Sequence variants of a minibinder against pyrrolidone-carboxylate peptidase

The starting design is a helical minibinder of 79 residues, modelled with its first two helices and their connecting loop against strands and loops of pyrrolidone-carboxylate peptidase from Lactobacillus acidophilus. All structures and binding effects described here are computed, and none was measured experimentally.

Starting design: HLEQLRKKQKEISQLLLDYLENNNDDFDIDDFLEIFEMLVNKYLAEHGIPEDEEVKKVMEEGKERLKKAFEELKRRLAQ

Target: MKILITGFDPFGGEKINPAIEAVKKLPDEIDGHQIIKLEVPTIFYESARVVKNAIEKYQPDMVINVGQAGGRAAITPERIAINFQSGSTPDNSGKGPKEGKIEADGADGYFTQLPIKKMVTATRKAGVPSEISNSAGNYVCNHLFYELQYMRVHEFPNLKTGFIHIPFLPSQVKNGRHPSMSLSYMVKGLTASIKAAVDA

Predicted structure:
């Protein structure tokens, strides 16, 4: 298979985003499956457009988006994308989203096509904390997750797609206020998680 | 607005039950209720509906209906 893996660019004045940094360090092949890596802008709607262009170009069988979620201690595959966005913090375009539905005619939510229970089990077996998340938030990560599900339903019915959140890096936390995970652990856990997804 | 809320709750419940039917071993009742509540709360926020006593009562009624439907579907899928 061809697997498109995406990571968000740095956001909020941060110099790095572990999402794209971990993605860059993934193998180019897992169990004979080709891994195609893509950095996406942390920008509402544009992130989805960038991924759609890559889907058209590469014709992947699976798309896995990776983003960062503060406050989590584990690698968390997301169960559901919800048709809601909010937030006052500007994205990398300098704008925040209009609060409300992402797609007016879309379902209230779309479930992942990834085998998230198997992914969590494999990640834990590799020695990396992992659990299923029931909420990808209301910001650009959930927006991209939802938009890919929406385009899957309307344009790419054979596509399998889902979202994985990773914690902060230790360098991104002050005074131990939030959990963190080393980049090497993120890469190890994501590799095991993706291997389980492609072998399912 | 209570009738529309009940209708939305039925739509959300059906979304969850359809997923369970296809992904039986990845879901328990606590996950169902968490997602149900999250989606209903987003609907309330979207429509500017305050969580007053009547809305809270309709929410609890919806949760109980979802629990019963979940248990029934789990029983059928286990056969």
């Amino acid at each position: 298979m061809k697997i498109l893996i995406t990571g968000f660019d740095p956001f909020g004045g941060e110099k790095i985003n572990p999402a794209i940094e971990a993605v860059k360090k993934l193998p180019d092949e897992i169990d004979g499956h080709q891994i195609i890596k893509l950095e996406v802008p942390t920008i509402f709607y544009e992130s989805a457009r960038v991924v759609k262009n890559a889907i058209e170009k590469y014709q992947p069988d699976m798309v896995i988006n990776v983003g960062q979620a503060g406050g989590r201690a584990a690698i968390t595959p997301e169960r559901i994308a919800i048709n809601f966005q909010s937030g006052s913090t500007p994205d990398n375009s300098g704008k925040g989203p209009k609060e409300g539905k992402i797609e007016a005619d879309g379902a209230d939510g779309y479930f992942t096509q990834l085998p998230i229970k198997k992914m969590v089990t494999a990640t834990r077996k590799a020695g990396v904390p992992s659990e299923i998340s029931n909420s990808a938030g209301n910001y650009v990560c959930n927006h991209l997750f939802y938009e890919l599900q929406y385009m899957r339903v309307h344009e790419f019915p054979n596509l399998k797609t889902g979202f994985i959140h990773i914690p902060f890096l230790p360098s991104q936390v002050k005074n131990g206020r939030h959990p963190s995970m080393s980049l090497s652990y993120m890469v190890k856990g994501l590799t095991a998680s993706i291997k389980a997804a492609v072998d399912a | 607005h209570l009738e529309q809320l009940r209708k939305k709750q039925k739509e959300i419940s059906q979304l969850l039950l359809d997923y369970l039917e296809n992904n039986n071993d990845d879901f328990d009742i606590d996950d169902f209720l968490e997602i149900f509540e999250m989606l209903v709360n987003k609907y309330l926020a979207e429509h500017g509906i305050p969580e007053d006593e009547e809305v809270k009562k309709v929410m609890e009624e919806g949760k109980e209906r979802l629990k019963k439907a979940f248990e029934e579907l789990k029983r059928r899928l286990a056969q």

On helix 1, L15 and Y19 lie against target F111, and K8 pairs with target D108. The loop backbone hydrogen-bonds to target R79 and K117. On helix 2, D31 forms a salt bridge with target R79, D31 and E34 hydrogen-bond to target N134, and I35, M38 and L39 cover target I80 and I82. Further along, K42 and E46 reach target F84 and K101, respectively. Each trial alters the parent, meaning the best design so far. Residues belong to the binder unless identified as the target's.

1. D25Y+F27D+E34H alters the loop and helix 2. In the parent, the D25 backbone hydrogen-bonds to target K117, F27 rests on target R79, and E34 hydrogen-bonds to target N134. Predicted binding is reduced. D27 gains a salt bridge with target K117, but Y25 has no stable partner, and H34 meets target N134 without the hydrogen bond. These losses, with lost hydrophobic contacts at L15 and M38, probably outweigh the new charge pair.

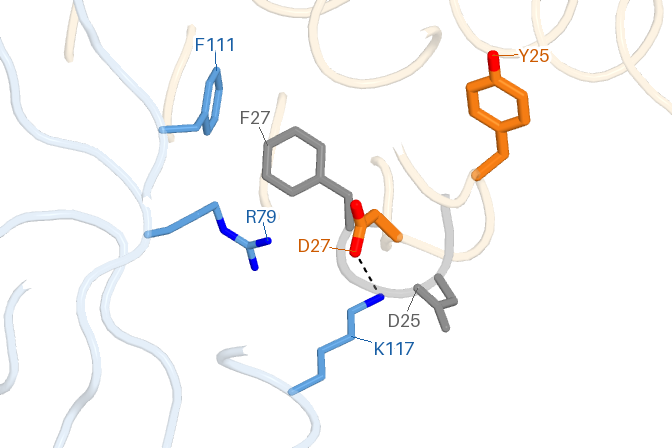
F27D and D25Y near target R79, F111 and K117, with old side chains gray, new ones orange and target residues blue. Throughout, dashed lines are the polar contacts of just the one model drawn; the text follows the consensus of the predictions, so the two can differ.

2. L15N+I35Y+K42M replaces residues that touch target G109 and F111 (L15), target I80 and N134 (I35), and target I82, F84 and N138 (K42). The variant scores far below the parent. It cannot be placed reliably on the target, so contacts offer no explanation. A polar amide at 15 or a bulky ring at 35 could plausibly disrupt the hydrophobic centre of the interface.

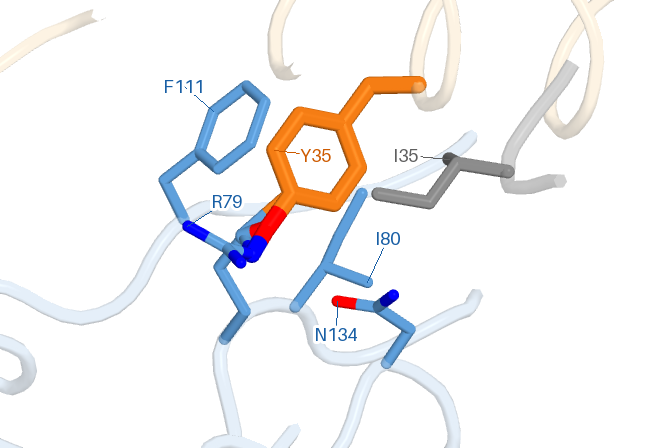
I35Y with target R79, I80, F111 and N134.

3. D26E+K42A lengthens a loop acid whose backbone bonds to target R79, and truncates the lysine that lies across target I82 and F84 and hydrogen-bonds to target N138. Predicted binding is improved, and the variant becomes the parent. E26 forms a salt bridge with target K117, while A42 and A45 both meet target F84. A methyl group may suit this nonpolar patch better than a long charged chain, although either swap could contribute.

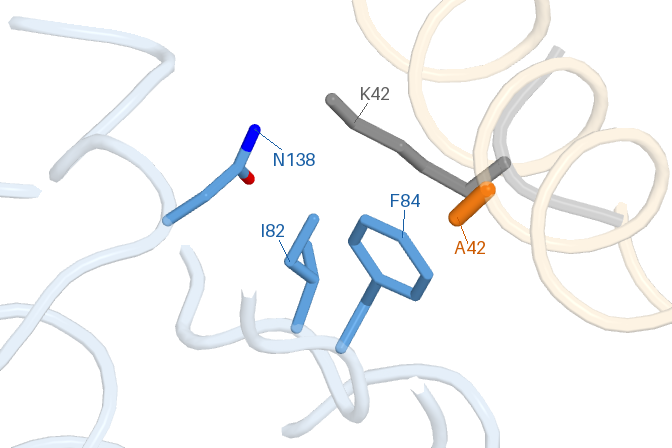
K42A beside target I82, F84 and N138.

4. N22E+E26D changes N22, which has no lasting target contact, and shortens the acid paired with target K117. Predicted binding is essentially unchanged, and the parent stays. E22 finds no partner, and D26 returns to its backbone bond with target R79. The salt bridge thus appears dispensable, which suggests, without proving, that K42A mattered more in trial 3.

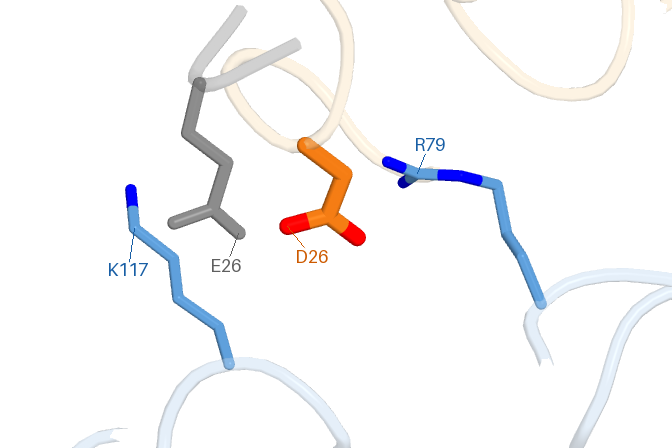
E26D with target R79 and K117.

5. L16I+A45I+E46S acts where L16 grazes target F111, A45 meets target F84, and E46 leans on target K101. The result is a better predicted binder, and all three swaps are carried forward. I45 spans target F84 and E99, whereas I16 and S46 make only marginal contact. Elsewhere, I12 reaches target D108 and F27 leaves target R79. Fuller hydrophobic cover of the target F84 ring is a likely reason, though no swap is isolated.

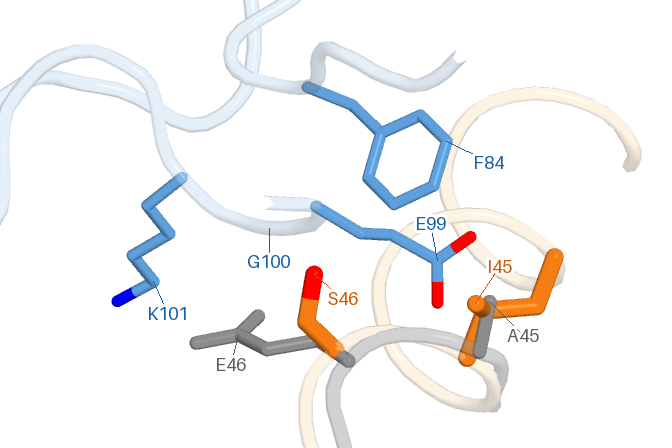
A45I and E46S near target F84, E99, G100 and K101.

6. E26D+M38I+M59K involves E26, now bonded through its backbone to target K117, M38, which lies on target I82 and S135, and M59, outside the interface on helix 3. The combination is predicted to be tolerated but is not retained. D26 keeps the backbone bond, K59 stays clear, and I38 holds target I82 alone. Reaching target S135 seems to add little.

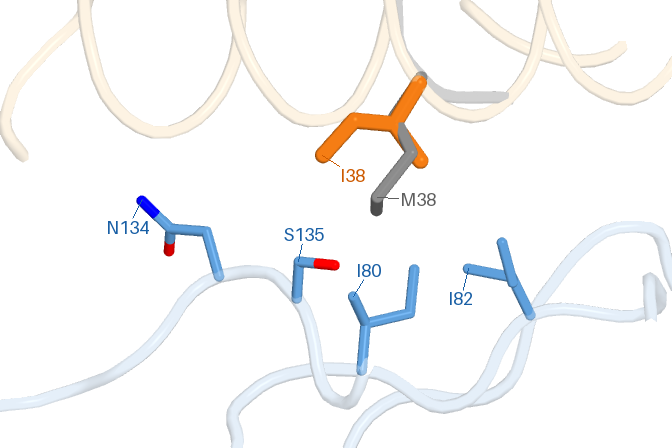
M38I among target I80, I82, N134 and S135.

7. Y19W+E26V+I45L enlarges the ring on target F111, removes the acid beside target K117, and reshapes the side chain on target F84 and E99. The variant scores about level with the parent. W19 still meets target F111, V26 retains the backbone bond, and L45 keeps target F84 while losing target E99. Similar nonpolar surfaces probably substitute for one another, and a backbone bond needs no charged side chain.

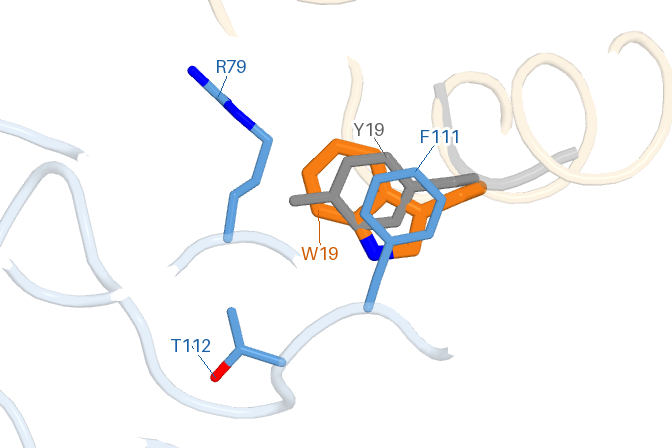
Y19W with target R79, F111 and T112.

8. I12N+D31T+L39K+A42V affects I12 at target D108, D31 at target R79 and N134, L39 at target I82 and D108, and A42 at target F84. Together the swaps are predicted to be severely damaging. N12 and T31 hardly reach their partners, and the salt bridge and hydrogen bond at 31 disappear. K39 lies against target I80, D108 and G109, while V42 shifts to target I82 and D108. Placing a charge on a hydrophobic strand while removing a polar anchor is probably costly, but the four effects cannot be separated.

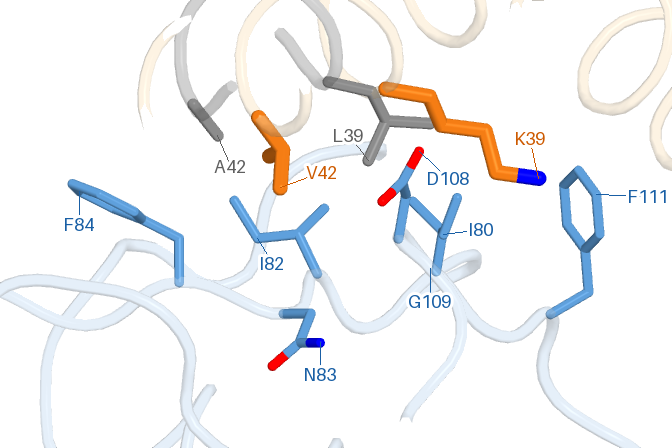
L39K and A42V near target I80, I82, F84, D108 and G109.

9. Y19N+E26D+F32Q makes two aromatic residues into amides, Y19 on target F111 and F32 on target R79 and F111, and shortens the acid at target K117. Predicted binding remains about the same. N19 still touches target F111, but Q32 disengages. D25 and D26 both pair with target K117, and F27 returns to target R79, so the loop may compensate for the missing rings.

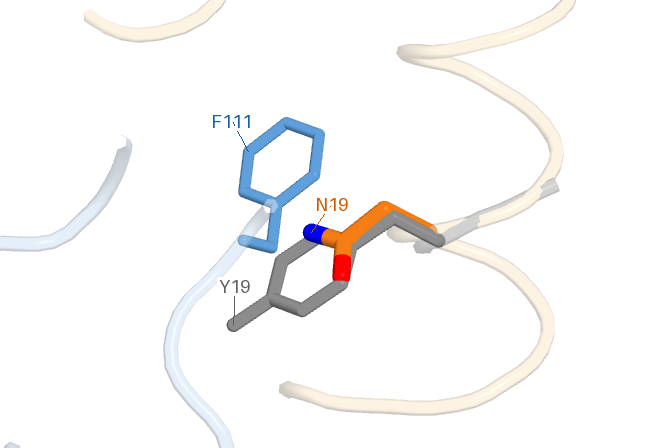
Y19N beside target F111.

10. E11H+M38S removes an acid close to the like-charged target D108 and shortens the methionine on target I82 and S135. The variant is neither a better nor a poorer predicted binder. H11 only brushes target D108, and S38 loses regular contact. Relief of repulsion may offset lost packing, or both positions may simply contribute little.

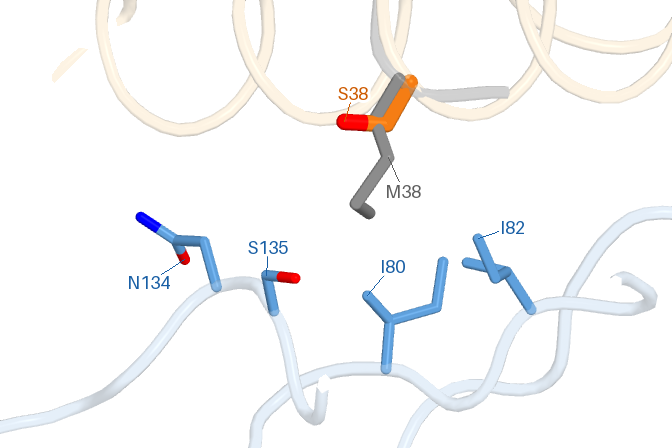
M38S with target I80, I82, N134 and S135.

11. F32Q+M38F removes the ring on target R79 and F111 and introduces one where M38 meets target I82 and S135. This design scores below the parent. Q32 again disengages, while F38 keeps both partners and adds target G137. I12 leaves target D108, and the E26 backbone switches to target R79. Since F32Q was tolerated in trial 9, the rigid ring at 38 may be displacing the binder, although the accompanying swaps there could have masked a cost.

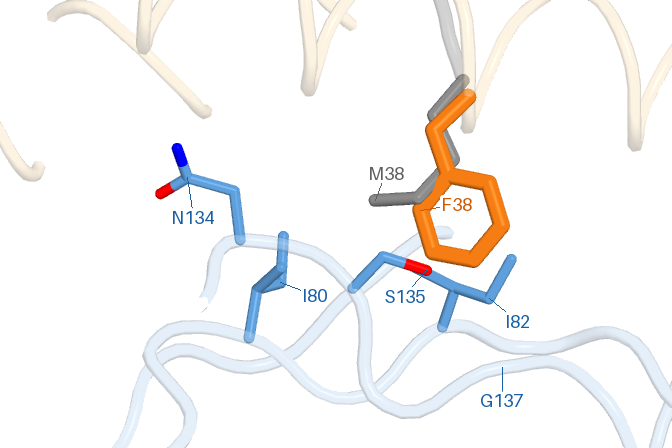
M38F near target I80, I82, N134, S135 and G137.

12. E26D+M38I+K74E revisits the loop residue at target K117 and the methionine on target I82 and S135, and reverses a charge on helix 3 that has no target partner. Predicted binding is effectively unchanged. D26 only skims target K117, I38 keeps target I82, and E74 stays out of contact. As in trial 6, a shorter aliphatic chain appears sufficient at 38.

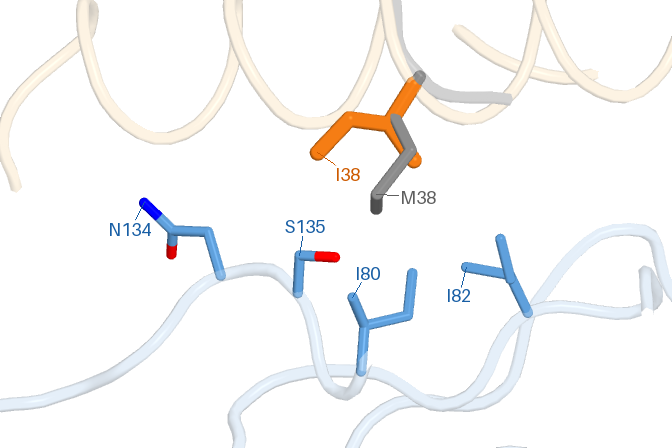
M38I alongside target I80, I82, N134 and S135.

13. I16S+Y19V shrinks two helix 1 residues at target F111, which I16 grazes and Y19 rests against. The variant is a poorer predicted binder. S16 and V19 preserve those relationships, so the local contacts do not explain the decline. However, K8 and I12 no longer nestle against target D108. Because both tryptophan and asparagine were tolerated at 19, one possibility is that serine at 16 weakens the support that positions helix 1.

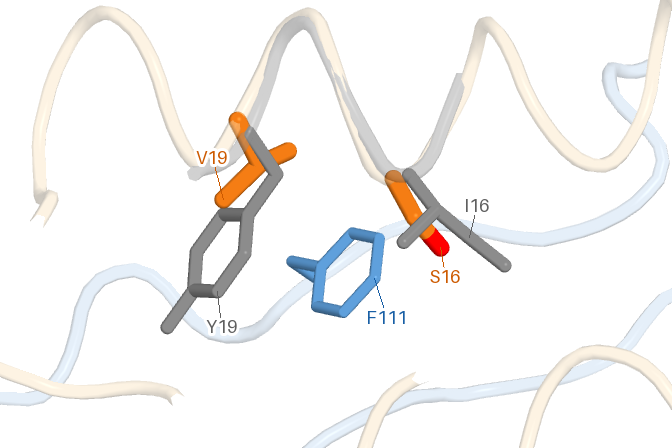
Y19V and I16S beside target F111.

14. M38T+L77R puts a small polar residue in place of the methionine on target I82 and S135, and changes a helix 3 leucine outside the interface. The pair is predicted to be tolerated, without gain. T38 makes only glancing contact with target I82, and R77 has no stable partner. Close packing at 38 again looks optional.

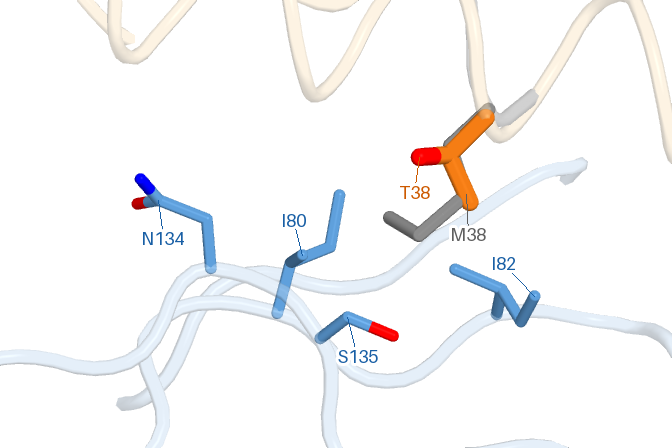
M38T with target I80, I82, N134 and S135.

15. H1S+I45T+S46I+K57R changes two noncontacting residues, together with I45 on target F84 and E99 and S46 at the fringe of target F84, G100 and K101. The design scores on a par with the parent. T45 keeps only target F84, I46 settles against target F84 and G100, and S1 and R57 remain uninvolved. Nonpolar surface added at 46 may replace that surrendered at 45.

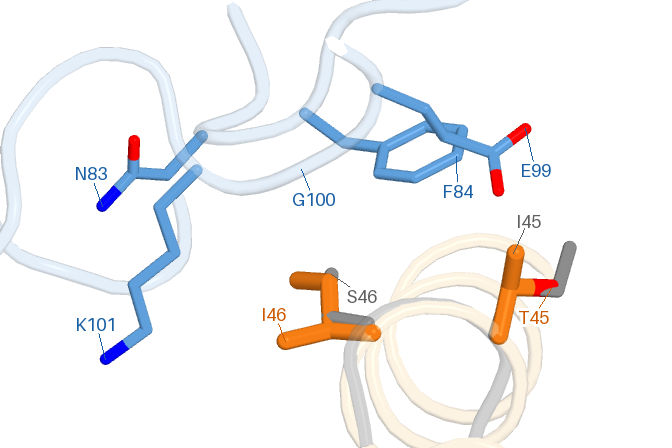
S46I and I45T near target N83, F84, E99, G100 and K101.

16. M38T+M59K combines replacement of the methionine on target I82 and S135 with that of the noncontacting one on helix 3. Predicted binding shows no clear change. T38 scarcely reaches target I82, K59 stays clear, and E34 loses its hydrogen bond to target N134. That bond also vanished without a net penalty in trial 10, so it is probably secondary.

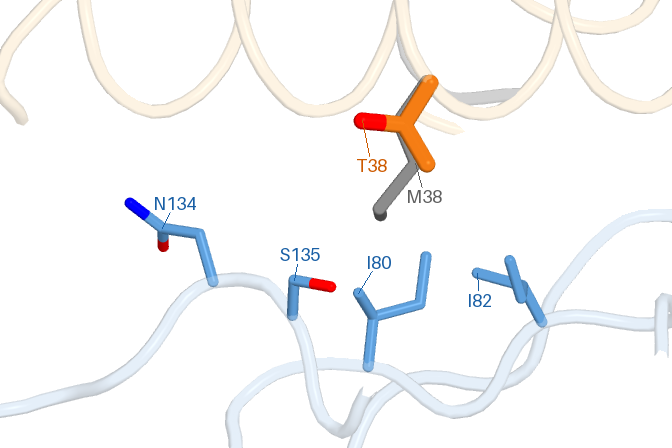
M38T among target I80, I82, N134 and S135.

17. N22A+D25E+F32Y+S46I alters the noncontacting N22, D25 at the edge of target K117, F32 on target R79 and F111, and S46, loosely adjacent to target F84, G100 and K101. Predicted binding is slightly improved, and all four swaps enter the parent. A22 remains free, but E25 forms a salt bridge with target K117. Y32 keeps the ring contacts and adds a hydrogen bond to target R79, and I46 fits against all three of its target neighbours. A longer acid, an added hydroxyl and more nonpolar surface could each supply part of the small gain.

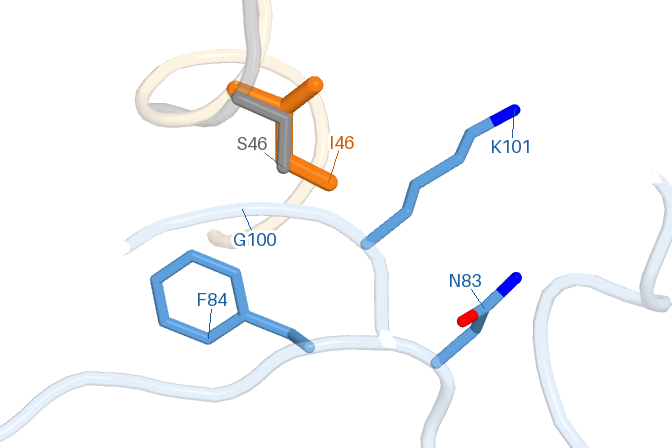
S46I with target N83, F84, G100 and K101.

18. E26P+Y32F+M38Q+H47N changes the residue whose backbone bonds to target K117, the tyrosine hydrogen-bonded to target R79, the methionine on target I82 and S135, and the noncontacting H47. The variant scores about the same, and the parent is kept. P26 preserves the backbone bond, and N47 has no partner. Q38 retains its packing and hydrogen-bonds to target S135 and the backbone of target N134. These gains may balance the loss of the hydrogen bond at 32 and of the E25 salt bridge.

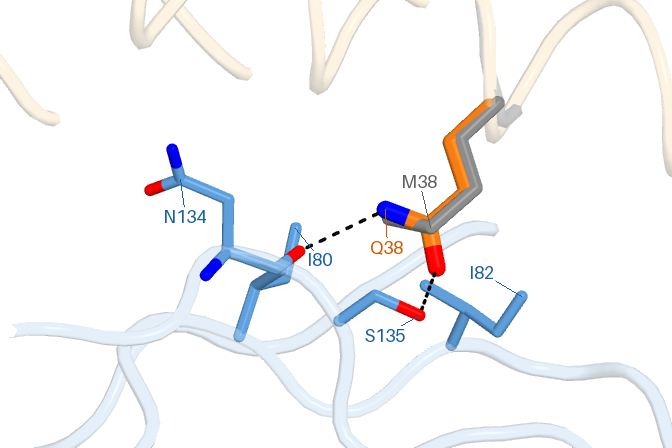
M38Q near target I80, I82, N134 and S135.

The best design overall is that of trial 17, which differs from the start by L16I+N22A+D25E+D26E+F32Y+K42A+A45I+E46I. It is a far better predicted binder than the starting design, and its interface is modelled with confidence.

Final design: HLEQLRKKQKEISQLILDYLEANNEEFDIDDYLEIFEMLVNAYLIIHGIPEDEEVKKVMEEGKERLKKAFEELKRRLAQ

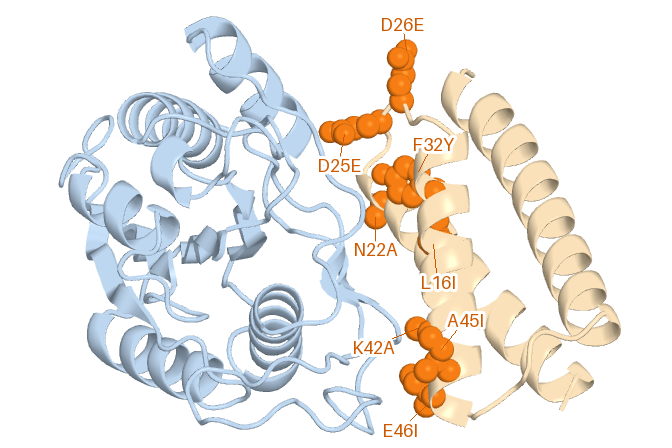
The final complex, with the target pale blue, the binder pale orange and side chains that differ from the start as orange spheres.

For this target, the predictions favor an aliphatic centre, with L15 on target G109 and F111, I35 on target I80, and L39 on target I82. Beside it, they favor an acid at 31 linking target R79 and N134, and K8 and I12 against target D108. Around target F84, the preferred arrangement is a small residue at 42 and branched hydrophobic residues at 45 and 46. Loop acids near target K117 and tyrosine at 32 beside target R79 appear to be modest refinements. Position 26 accepts varied side chains, and position 38 accepts small, aliphatic or flexible ones.

The predictions most strongly disfavor combinations that put polar, charged or bulky residues at 12, 15, 35 and 39 or remove the acid at 31. They also argue against phenylalanine at 38 with glutamine at 32, against shrinking 16 and 19 together, and against D25Y+F27D+E34H. Because every trial combines swaps, the preferences at individual positions remain inferences.